# Predicted effects of sequence changes in a nanobody against bacterial dihydrofolate reductase

The target is dihydrofolate reductase from Bacteria. Residues are numbered sequentially along each chain as shown.

Target sequence: MRKVIVNIAVSLDGYIAHEDGNIDWLSMVEVPGEDYGYATFYDTIDTVVMGRKTYEKLLSFGIPYPHSQKQSYIISKTLSGSKNQSIVFFNGDVKTLVTDLKQLDGKDIFIDGGAQLVQSLLKEKLIDNIVISTIPVLLGGGIRLFNGELPFQKLQLLRTKSFDSGLVQFHYTLV

Starting nanobody: QVQLQESGGGLVQAGGSLRLSCAASGNPLALSFAGWYRQAPGKEREFVAAILLFSPIVYADSVKGRFTISRDNAKNTVYLQMNSLKPEDTAVYYCASLYYGYWGQGTQVTVSS

Every structure described here, and every stated effect on binding, comes from computational prediction and not from a laboratory measurement.

## 1. Leucine 29 to phenylalanine, phenylalanine 33 to leucine

This mutant carries two replacements in CDR1, leucine 29 to phenylalanine and phenylalanine 33 to leucine. It is predicted to bind better than the incumbent, here the starting design. Leu29 rests against the target's Asp24; Phe29 keeps that contact and adds the target's Trp25. At position 33, phenylalanine touches target Phe61 and Ile63, while leucine keeps only Phe61, and the binder's Ala50 now meets Ile63. A likely reason is the larger aromatic surface at position 29, though the pair doesn't separate the two effects. The mutant becomes the incumbent.

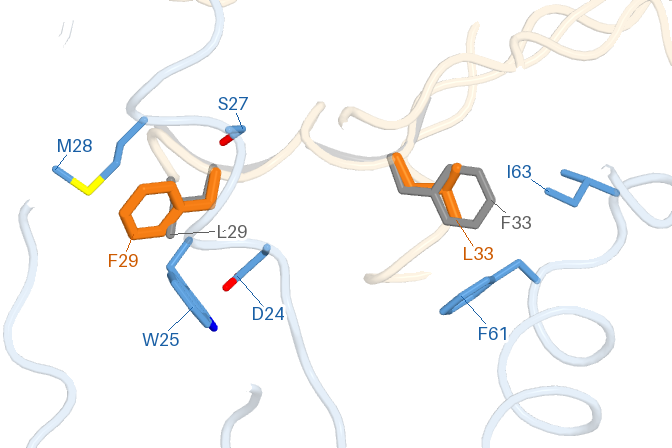
Leucine 29 to phenylalanine and phenylalanine 33 to leucine, with the old side chains gray, the new ones orange and target residues, including Asp24, Trp25, Phe61 and Ile63, blue. The close-ups each come from a single predicted structure, whose polar contacts are dashed; some don't hold up in repeat predictions, and the text doesn't count them.

## 2. Phenylalanine 29 to isoleucine, phenylalanine 54 to tryptophan

Here phenylalanine 29 in CDR1 becomes isoleucine, and phenylalanine 54 in CDR2 becomes tryptophan. Together the replacements are expected to hurt binding. Ile29 still meets target Asp24 but loses Trp25. Trp54 keeps Phe54's contacts with target Ala9 and Tyr36 and adds Tyr38, Ser133 and Leu167, with a hydrogen bond from its own backbone to Tyr38. The longer contact list at position 54 therefore doesn't explain the result; the smaller, non-aromatic side chain at 29 may contribute. The incumbent is unchanged.

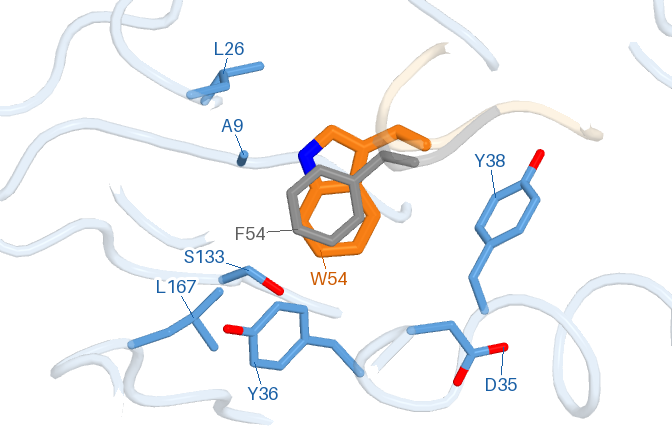
Phenylalanine 54 to tryptophan, with target residues Ala9, Tyr36, Tyr38, Ser133 and Leu167 among those drawn.

## 3. Proline 56 to glycine, tyrosine 100 to histidine

The next mutant combines proline 56 to glycine in CDR2 with tyrosine 100 to histidine in CDR3. Its predicted affinity falls. Pro56 lies against the target's Tyr38, Tyr42, Pro66 and His67, whereas Gly56 holds no lasting contact. His100 keeps the hydrogen bond that Tyr100 makes to target Asp24 and also rests against that residue. The whole binder shifts on the target, and Phe29 loses Trp25. Glycine has no side chain to fill proline's place, which is a plausible cause, but histidine's share can't be separated. The incumbent stays.

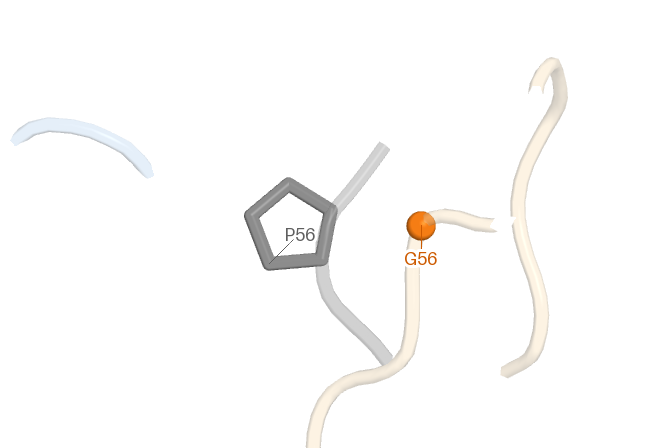
Proline 56 to glycine, with the old binder laid onto the new pose and no target residue close enough to be drawn.

## 4. Serine 55 to methionine

This mutant has a single replacement in CDR2, serine 55 to methionine, and it is expected to help. Ser55 only grazes the target's Tyr38 and Pro66. Met55 settles against Ile63 and Pro66, and nearby Phe54 gains Tyr38 while Leu53 gains Leu26. The inference is simple: a long, nonpolar side chain covers this nonpolar patch, which a small, polar serine cannot do. With only one replacement, the predicted gain belongs to methionine, and this mutant is the new incumbent.

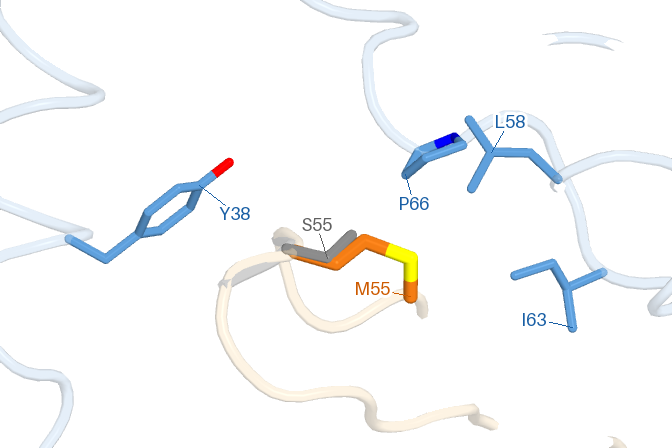
Serine 55 to methionine, with target residues Tyr38, Leu58, Ile63 and Pro66 drawn.

## 5. Serine 32 to alanine

Serine 32, in CDR1, is replaced by alanine. The change is predicted to be harmless, leaving affinity about where it was. Both side chains rest against target Asp24. Elsewhere, Phe29 loses a contact with target Met28, and Leu53 loses one with Glu30. No hydrogen bond is modelled for the serine side chain, so removing its hydroxyl probably costs little. Since the result is level and not better, the incumbent keeps Ser32.

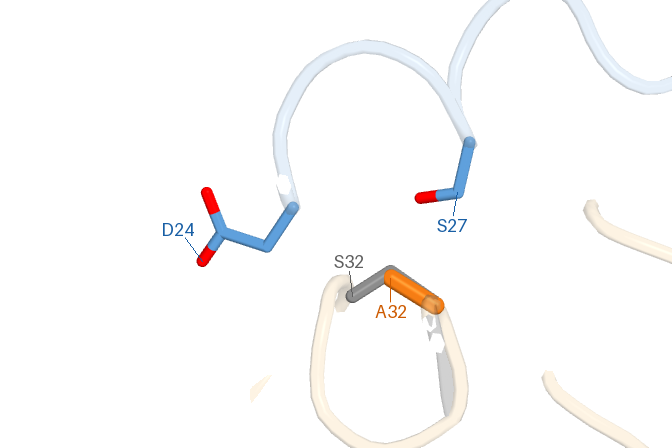
Serine 32 to alanine, with target residues Asp24 and Ser27 drawn.

## 6. Leucine 33 to phenylalanine

Leucine 33 in CDR1 goes back to phenylalanine, now alongside Phe29 and Met55. Predicted affinity holds roughly steady. Leu33 touches target Phe61; Phe33 touches both Phe61 and Ile63. In exchange, Ala50 loses Ile63, Phe29 loses Trp25, and the binder's Asp72 loses Pro32. Either nonpolar side chain appears to suit the surface around Phe61, with the contacts gained and lost roughly offsetting each other. The incumbent retains Leu33.

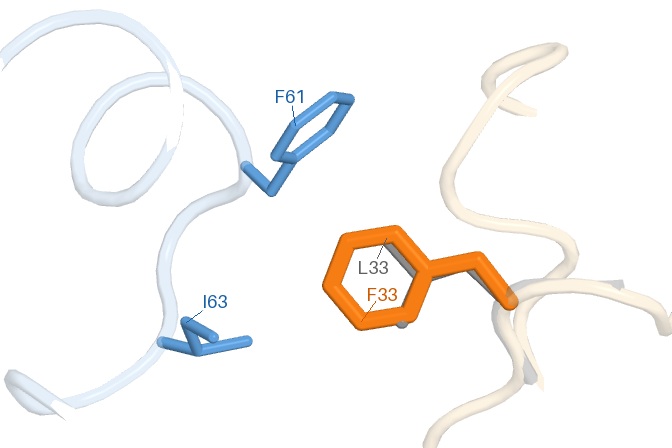
Leucine 33 to phenylalanine, with target residues Phe61 and Ile63 drawn.

## 7. Leucine 33 to asparagine, tyrosine 99 to phenylalanine

Two replacements come together here: leucine 33 to asparagine in CDR1 and tyrosine 99 to phenylalanine in CDR3. The mutant is predicted to bind far worse. Leu33's contact with target Phe61 disappears, and Asn33 merely brushes Ile23 and Asp24. Tyr99 sits against target Asn22, Ile23, Asp24 and Phe61; Phe99 keeps Asn22 and Phe61 but turns up beside Asp20, Gly21 and Lys57 instead of Ile23 and Asp24. A polar asparagine is probably a poor match for the aromatic Phe61, although the pair leaves the blame unassigned. The incumbent remains.

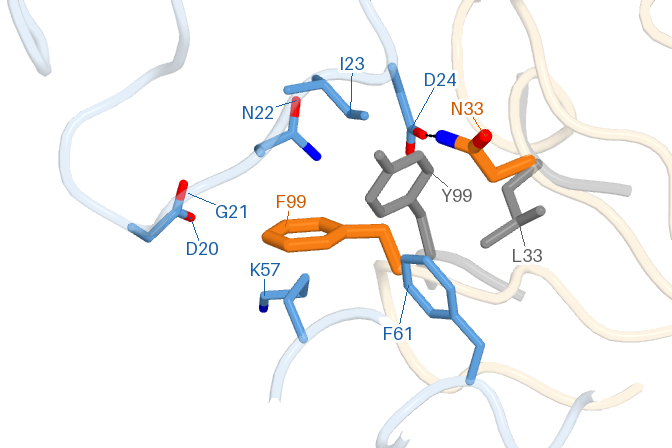
Leucine 33 to asparagine and tyrosine 99 to phenylalanine, with target residues Asp20, Ile23, Asp24, Lys57 and Phe61 among those drawn.

## 8. Proline 56 to lysine

In this mutant, proline 56 of CDR2 becomes lysine, with nothing else changed. The replacement is predicted to be very harmful. Pro56 covers the target's Tyr38, Tyr42, Pro66 and His67, but Lys56 hardly reaches even Tyr38. Ala50 also loses Ile63, and Leu53 exchanges Glu30 for Ile23. Lysine's charged, flexible chain likely fits this largely aromatic and nonpolar surface less well than compact proline. The incumbent keeps Pro56.

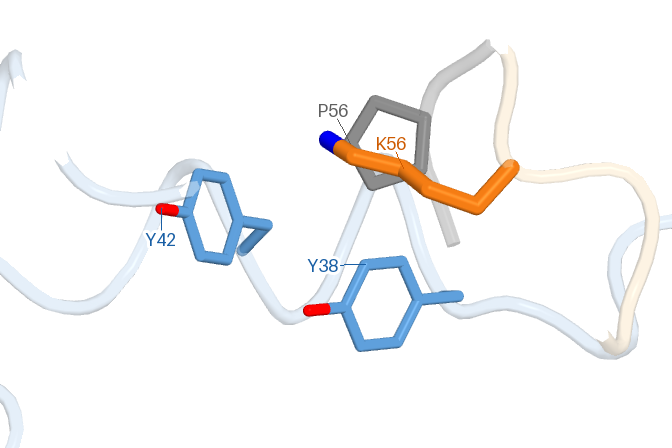
Proline 56 to lysine, with the old binder laid onto the new pose and target residues Tyr38 and Tyr42 drawn.

## 9. Leucine 98 to isoleucine

Leucine 98, in CDR3, gives way to isoleucine. Little change in affinity is predicted. Leu98 only skims target Phe61 and Ile63, while Ile98 rests more firmly against Phe61; meanwhile, Phe29 loses Trp25. The two side chains are close in size and equally nonpolar, which probably accounts for the level result. The incumbent is not replaced.

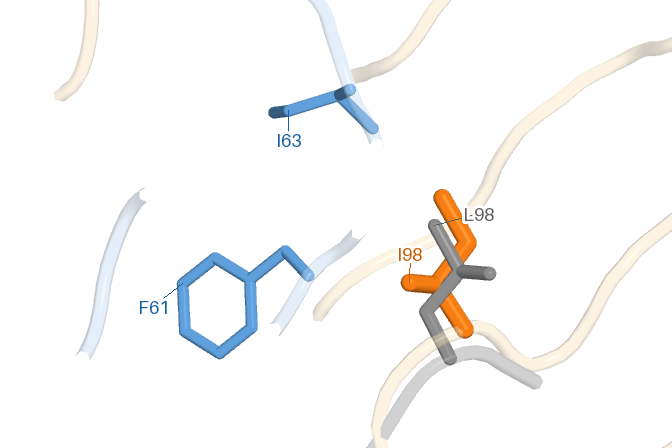
Leucine 98 to isoleucine, with target residues Phe61 and Ile63 drawn.

## 10. Leucine 53 to glutamate, phenylalanine 54 to isoleucine

Two neighbors in CDR2 change at once, leucine 53 to glutamate and phenylalanine 54 to isoleucine. Predicted affinity falls sharply. In the incumbent, Leu53 lies against target Leu26, Glu30 and Tyr36, and its backbone hydrogen-bonds to Glu30. Phe54 covers Ala9, Tyr36 and Tyr38. For the mutant, the model settles on no reliable placement, so its new contacts can't be read. Placing a negative charge near target Glu30 is a plausible problem, but the smaller Ile54 may matter as well. The incumbent carries on.

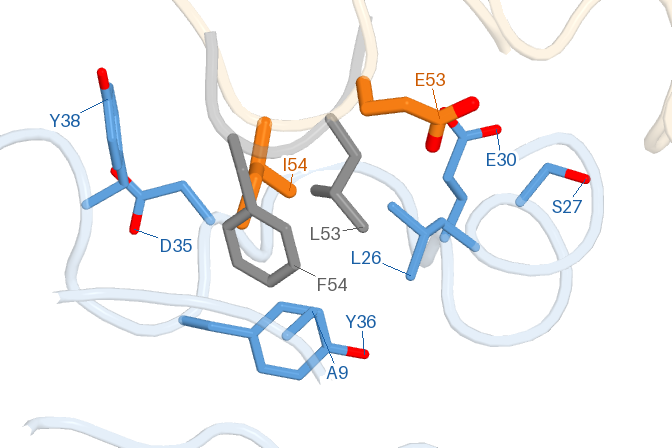
Leucine 53 to glutamate and phenylalanine 54 to isoleucine, with target residues Ala9, Leu26, Glu30, Tyr36 and Tyr38 among those drawn.

## 11. Serine 32 to alanine, tyrosine 99 to phenylalanine

This mutant joins serine 32 to alanine in CDR1 with tyrosine 99 to phenylalanine in CDR3. It is predicted to bind better. Ala32 stays against target Asp24, as Ser32 does. Phe99 keeps Tyr99's contacts with Ile23, Asp24 and Phe61 and gives up Asn22. Because alanine 32 alone leaves predicted affinity level, the gain seems to come from Phe99 or from the combination. Phenylalanine keeps the aromatic ring while shedding a polar hydroxyl, which may suit Ile23 and Phe61. Both replacements enter the incumbent.

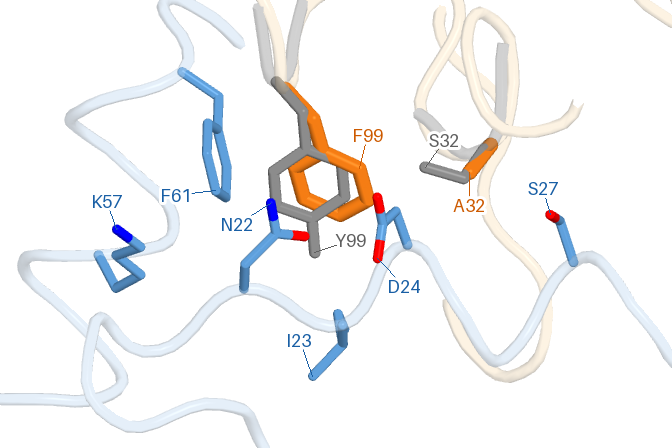
Serine 32 to alanine and tyrosine 99 to phenylalanine, with target residues Asn22, Ile23, Asp24 and Phe61 among those drawn.

## 12. Alanine 50 to tryptophan, proline 56 to methionine

Alanine 50 becomes tryptophan and proline 56 becomes methionine, both in CDR2. The pair is expected to hurt binding badly. Ala50 touches target Ile63, and Pro56 touches Tyr38, Tyr42, Pro66 and His67. No dependable placement emerges for the mutant, so neither new side chain can be assigned contacts. Tryptophan is much larger than alanine and may not fit at position 50, yet the loss of proline could be just as important. The incumbent is kept.

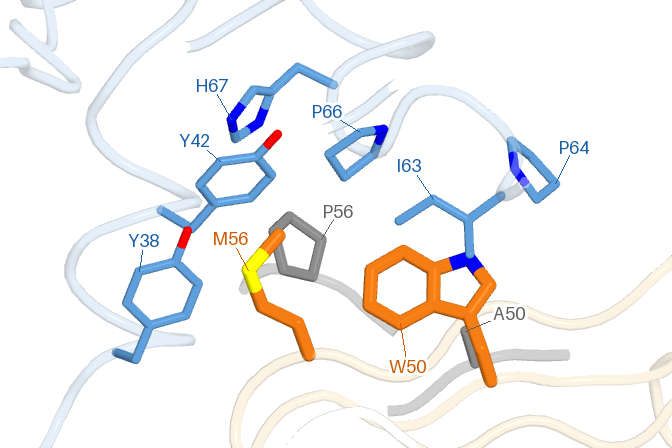
Alanine 50 to tryptophan and proline 56 to methionine, with target residues Tyr38, Tyr42, Ile63, Pro66 and His67 among those drawn.

## 13. Valine 58 to leucine

Valine 58, near the end of CDR2, is exchanged for leucine. The replacement is predicted to be neutral. Val58 rests against target Pro64 and Pro66; Leu58 keeps both and adds Ile63. At the same time, the framework residue Phe47 loses its own contact with Ile63. One nonpolar contact seems simply to stand in for another. The incumbent retains Val58.

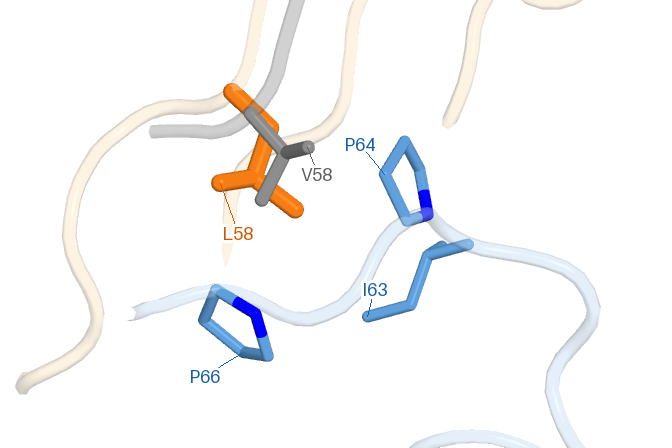
Valine 58 to leucine, with target residues Ile63, Pro64 and Pro66 drawn.

## 14. Phenylalanine 29 to tyrosine, phenylalanine 99 to tyrosine

Both replacements turn phenylalanine into tyrosine, at position 29 in CDR1 and position 99 in CDR3. The mutant is predicted to bind worse. Tyr29 keeps target Asp24 and adds Met28; Tyr99 keeps Ile23, Asp24 and Phe61 and regains Asn22. Contacts alone therefore don't explain the decline. No hydrogen bond is modelled for either new hydroxyl, so added polarity without a partner is one possible cost. The incumbent holds its place.

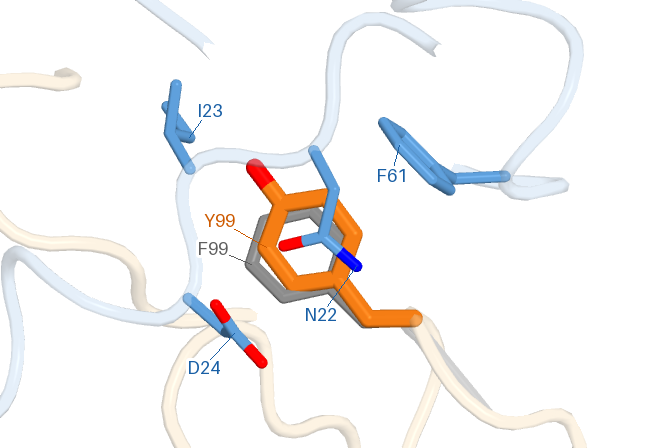
Phenylalanine 99 to tyrosine, with target residues Asn22, Ile23, Asp24 and Phe61 drawn.

## 15. Leucine 53 to phenylalanine, tyrosine 100 to phenylalanine

Leucine 53 in CDR2 and tyrosine 100 in CDR3 both become phenylalanine. Binding is predicted to be far worse. Phe53 keeps target Tyr36 and gains Val29 and Glu30. Phe100 still rests against target Asp24, but the hydrogen bond made by Tyr100 is gone. Around them, Met55 trades Ile63 for Leu58, and Phe54 loses Tyr38. Phenylalanine has no hydroxyl with which to satisfy the charged Asp24, a likely part of the cost, though Phe53 can't be cleared. The incumbent stands.

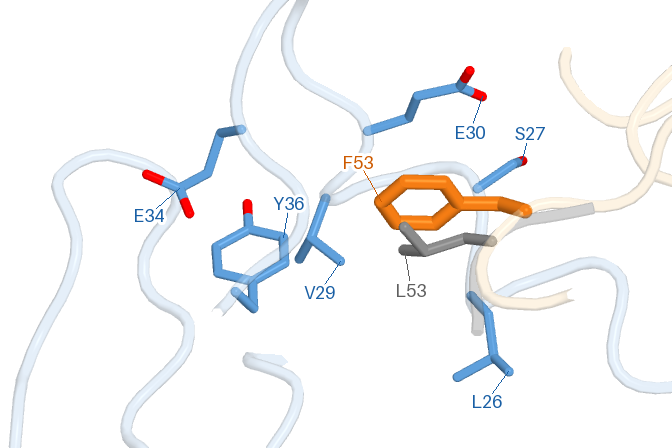
Leucine 53 to phenylalanine, with target residues Leu26, Val29, Glu30 and Tyr36 among those drawn.

## 16. Methionine 55 to serine

Methionine 55 in CDR2 returns to serine, this time with Ala32 and Phe99 present. Predicted affinity falls. Met55's contacts with target Ile63 and Pro66 give way to a faint touch on Tyr38 and Pro66. This mirrors the earlier serine-to-methionine result and supports the same inference, that the patch favors a longer, nonpolar side chain. Met55 remains in the incumbent.

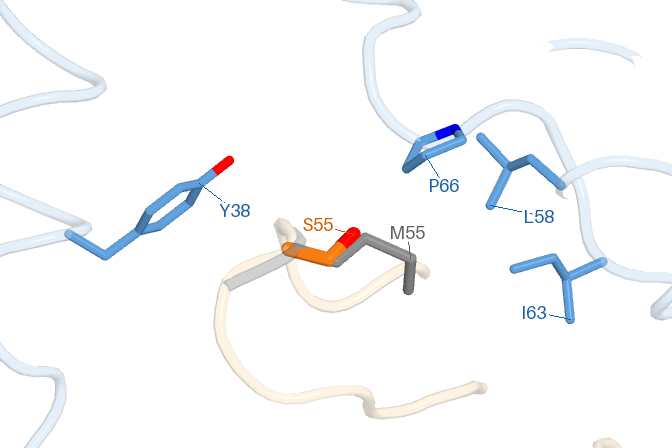
Methionine 55 to serine, with target residues Tyr38, Leu58, Ile63 and Pro66 drawn.

## 17. Leucine 33 to phenylalanine, methionine 55 to serine

Leucine 33 to phenylalanine in CDR1 joins methionine 55 to serine in CDR2. The mutant is expected to bind far worse. Phe33 keeps target Phe61 and gains Ile23, but Ser55 again barely meets Tyr38 and Pro66. Phe99 loses Ile23, Leu53 loses Tyr36, and Phe54 loses Tyr38. Losing methionine's nonpolar reach probably accounts for part of the drop; why the pair fares so poorly is less clear, since phenylalanine 33 is predicted to be harmless in an earlier incumbent. The incumbent persists.

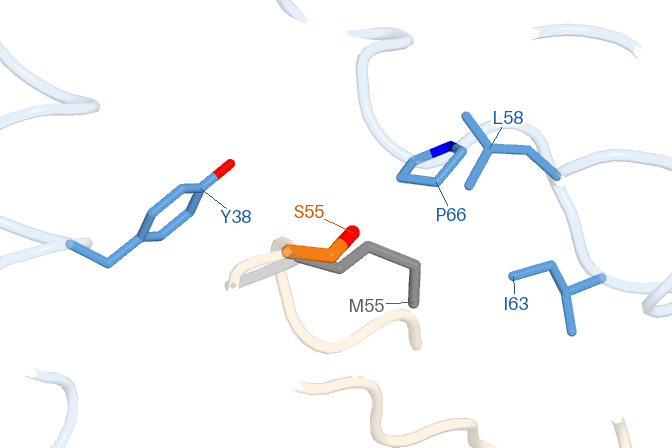
Methionine 55 to serine in the mutant that also carries phenylalanine 33, with target residues Tyr38, Leu58, Ile63 and Pro66 drawn.

## 18. Valine 58 to alanine, phenylalanine 99 to arginine

Valine 58 in CDR2 becomes alanine, and phenylalanine 99 in CDR3 becomes arginine. Predicted affinity falls steeply. Ala58 holds no lasting contact where Val58 touches target Pro64 and Pro66. Arg99 forms a salt bridge with target Asp24 and meets Asn22, but it loses Ile23 and Phe61 and sits near the target's Lys57, which has the same charge. The new salt bridge evidently doesn't offset the losses in the model; the two replacements remain unseparated. The incumbent is unchanged.

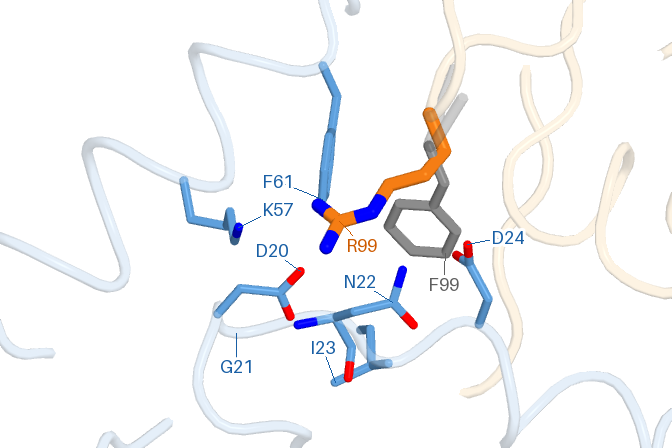
Phenylalanine 99 to arginine, with target residues Asn22, Ile23, Asp24, Lys57 and Phe61 among those drawn.

## The best design

The best design overall is the mutant that introduces Ala32 and Phe99, built on Phe29, Leu33 and Met55. It is predicted to bind far better than the starting nanobody.

Final nanobody: QVQLQESGGGLVQAGGSLRLSCAASGNPFALALAGWYRQAPGKEREFVAAILLFMPIVYADSVKGRFTISRDNAKNTVYLQMNSLKPEDTAVYYCASLFYGYWGQGTQVTVSS

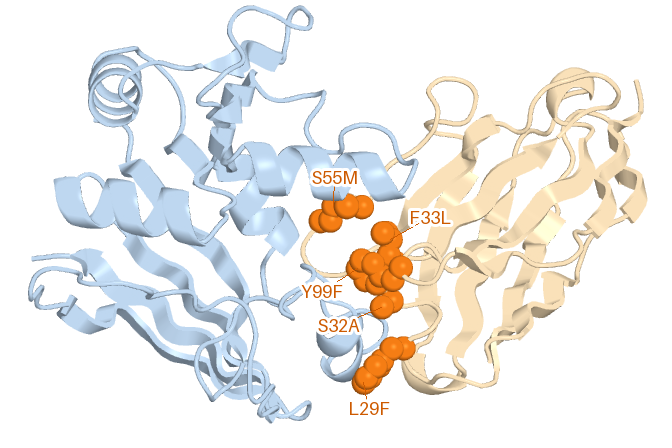
The whole final complex, with the target pale blue, the binder pale orange and the side chains that differ from the start shown as orange spheres.

## What this target wants from a binder

The predictions favor a largely nonpolar binding surface with a few well-placed polar contacts. The clearest lesson is at position 55, where methionine beats serine in both directions against target Ile63 and Pro66. Position 56 favors proline beside Tyr38, Tyr42, Pro66 and His67: lysine alone is predicted to be very harmful, and glycine and methionine appear only in losing pairs.

Against the target's Ile23, Asp24 and Phe61, position 99 favors phenylalanine. Tyrosine and arginine fare worse there, though each is tested alongside another change. Position 29 also appears to favor phenylalanine, with the same caution about pairs. Position 33 accepts leucine or phenylalanine near Phe61, at least while Met55 is present; asparagine is best avoided. Serine and alanine are interchangeable at 32, as are leucine and isoleucine at 98, and valine and leucine at 58. Alanine at 58 looks risky.

Several positions carry more doubt. Keeping Leu53, Phe54 and a small Ala50 is prudent, because every mutant that alters them is predicted to bind worse, but always with a second replacement. Tyr100 is likewise worth keeping for its hydrogen bond to target Asp24. Framework residues Tyr37, Phe47, Arg71 and Asn73 also touch the target, and Arg71 forms a salt bridge with Glu30, but no replacement tests them. Above all, the predictions warn against counting contacts alone: a new salt bridge or a larger ring can accompany a worse result.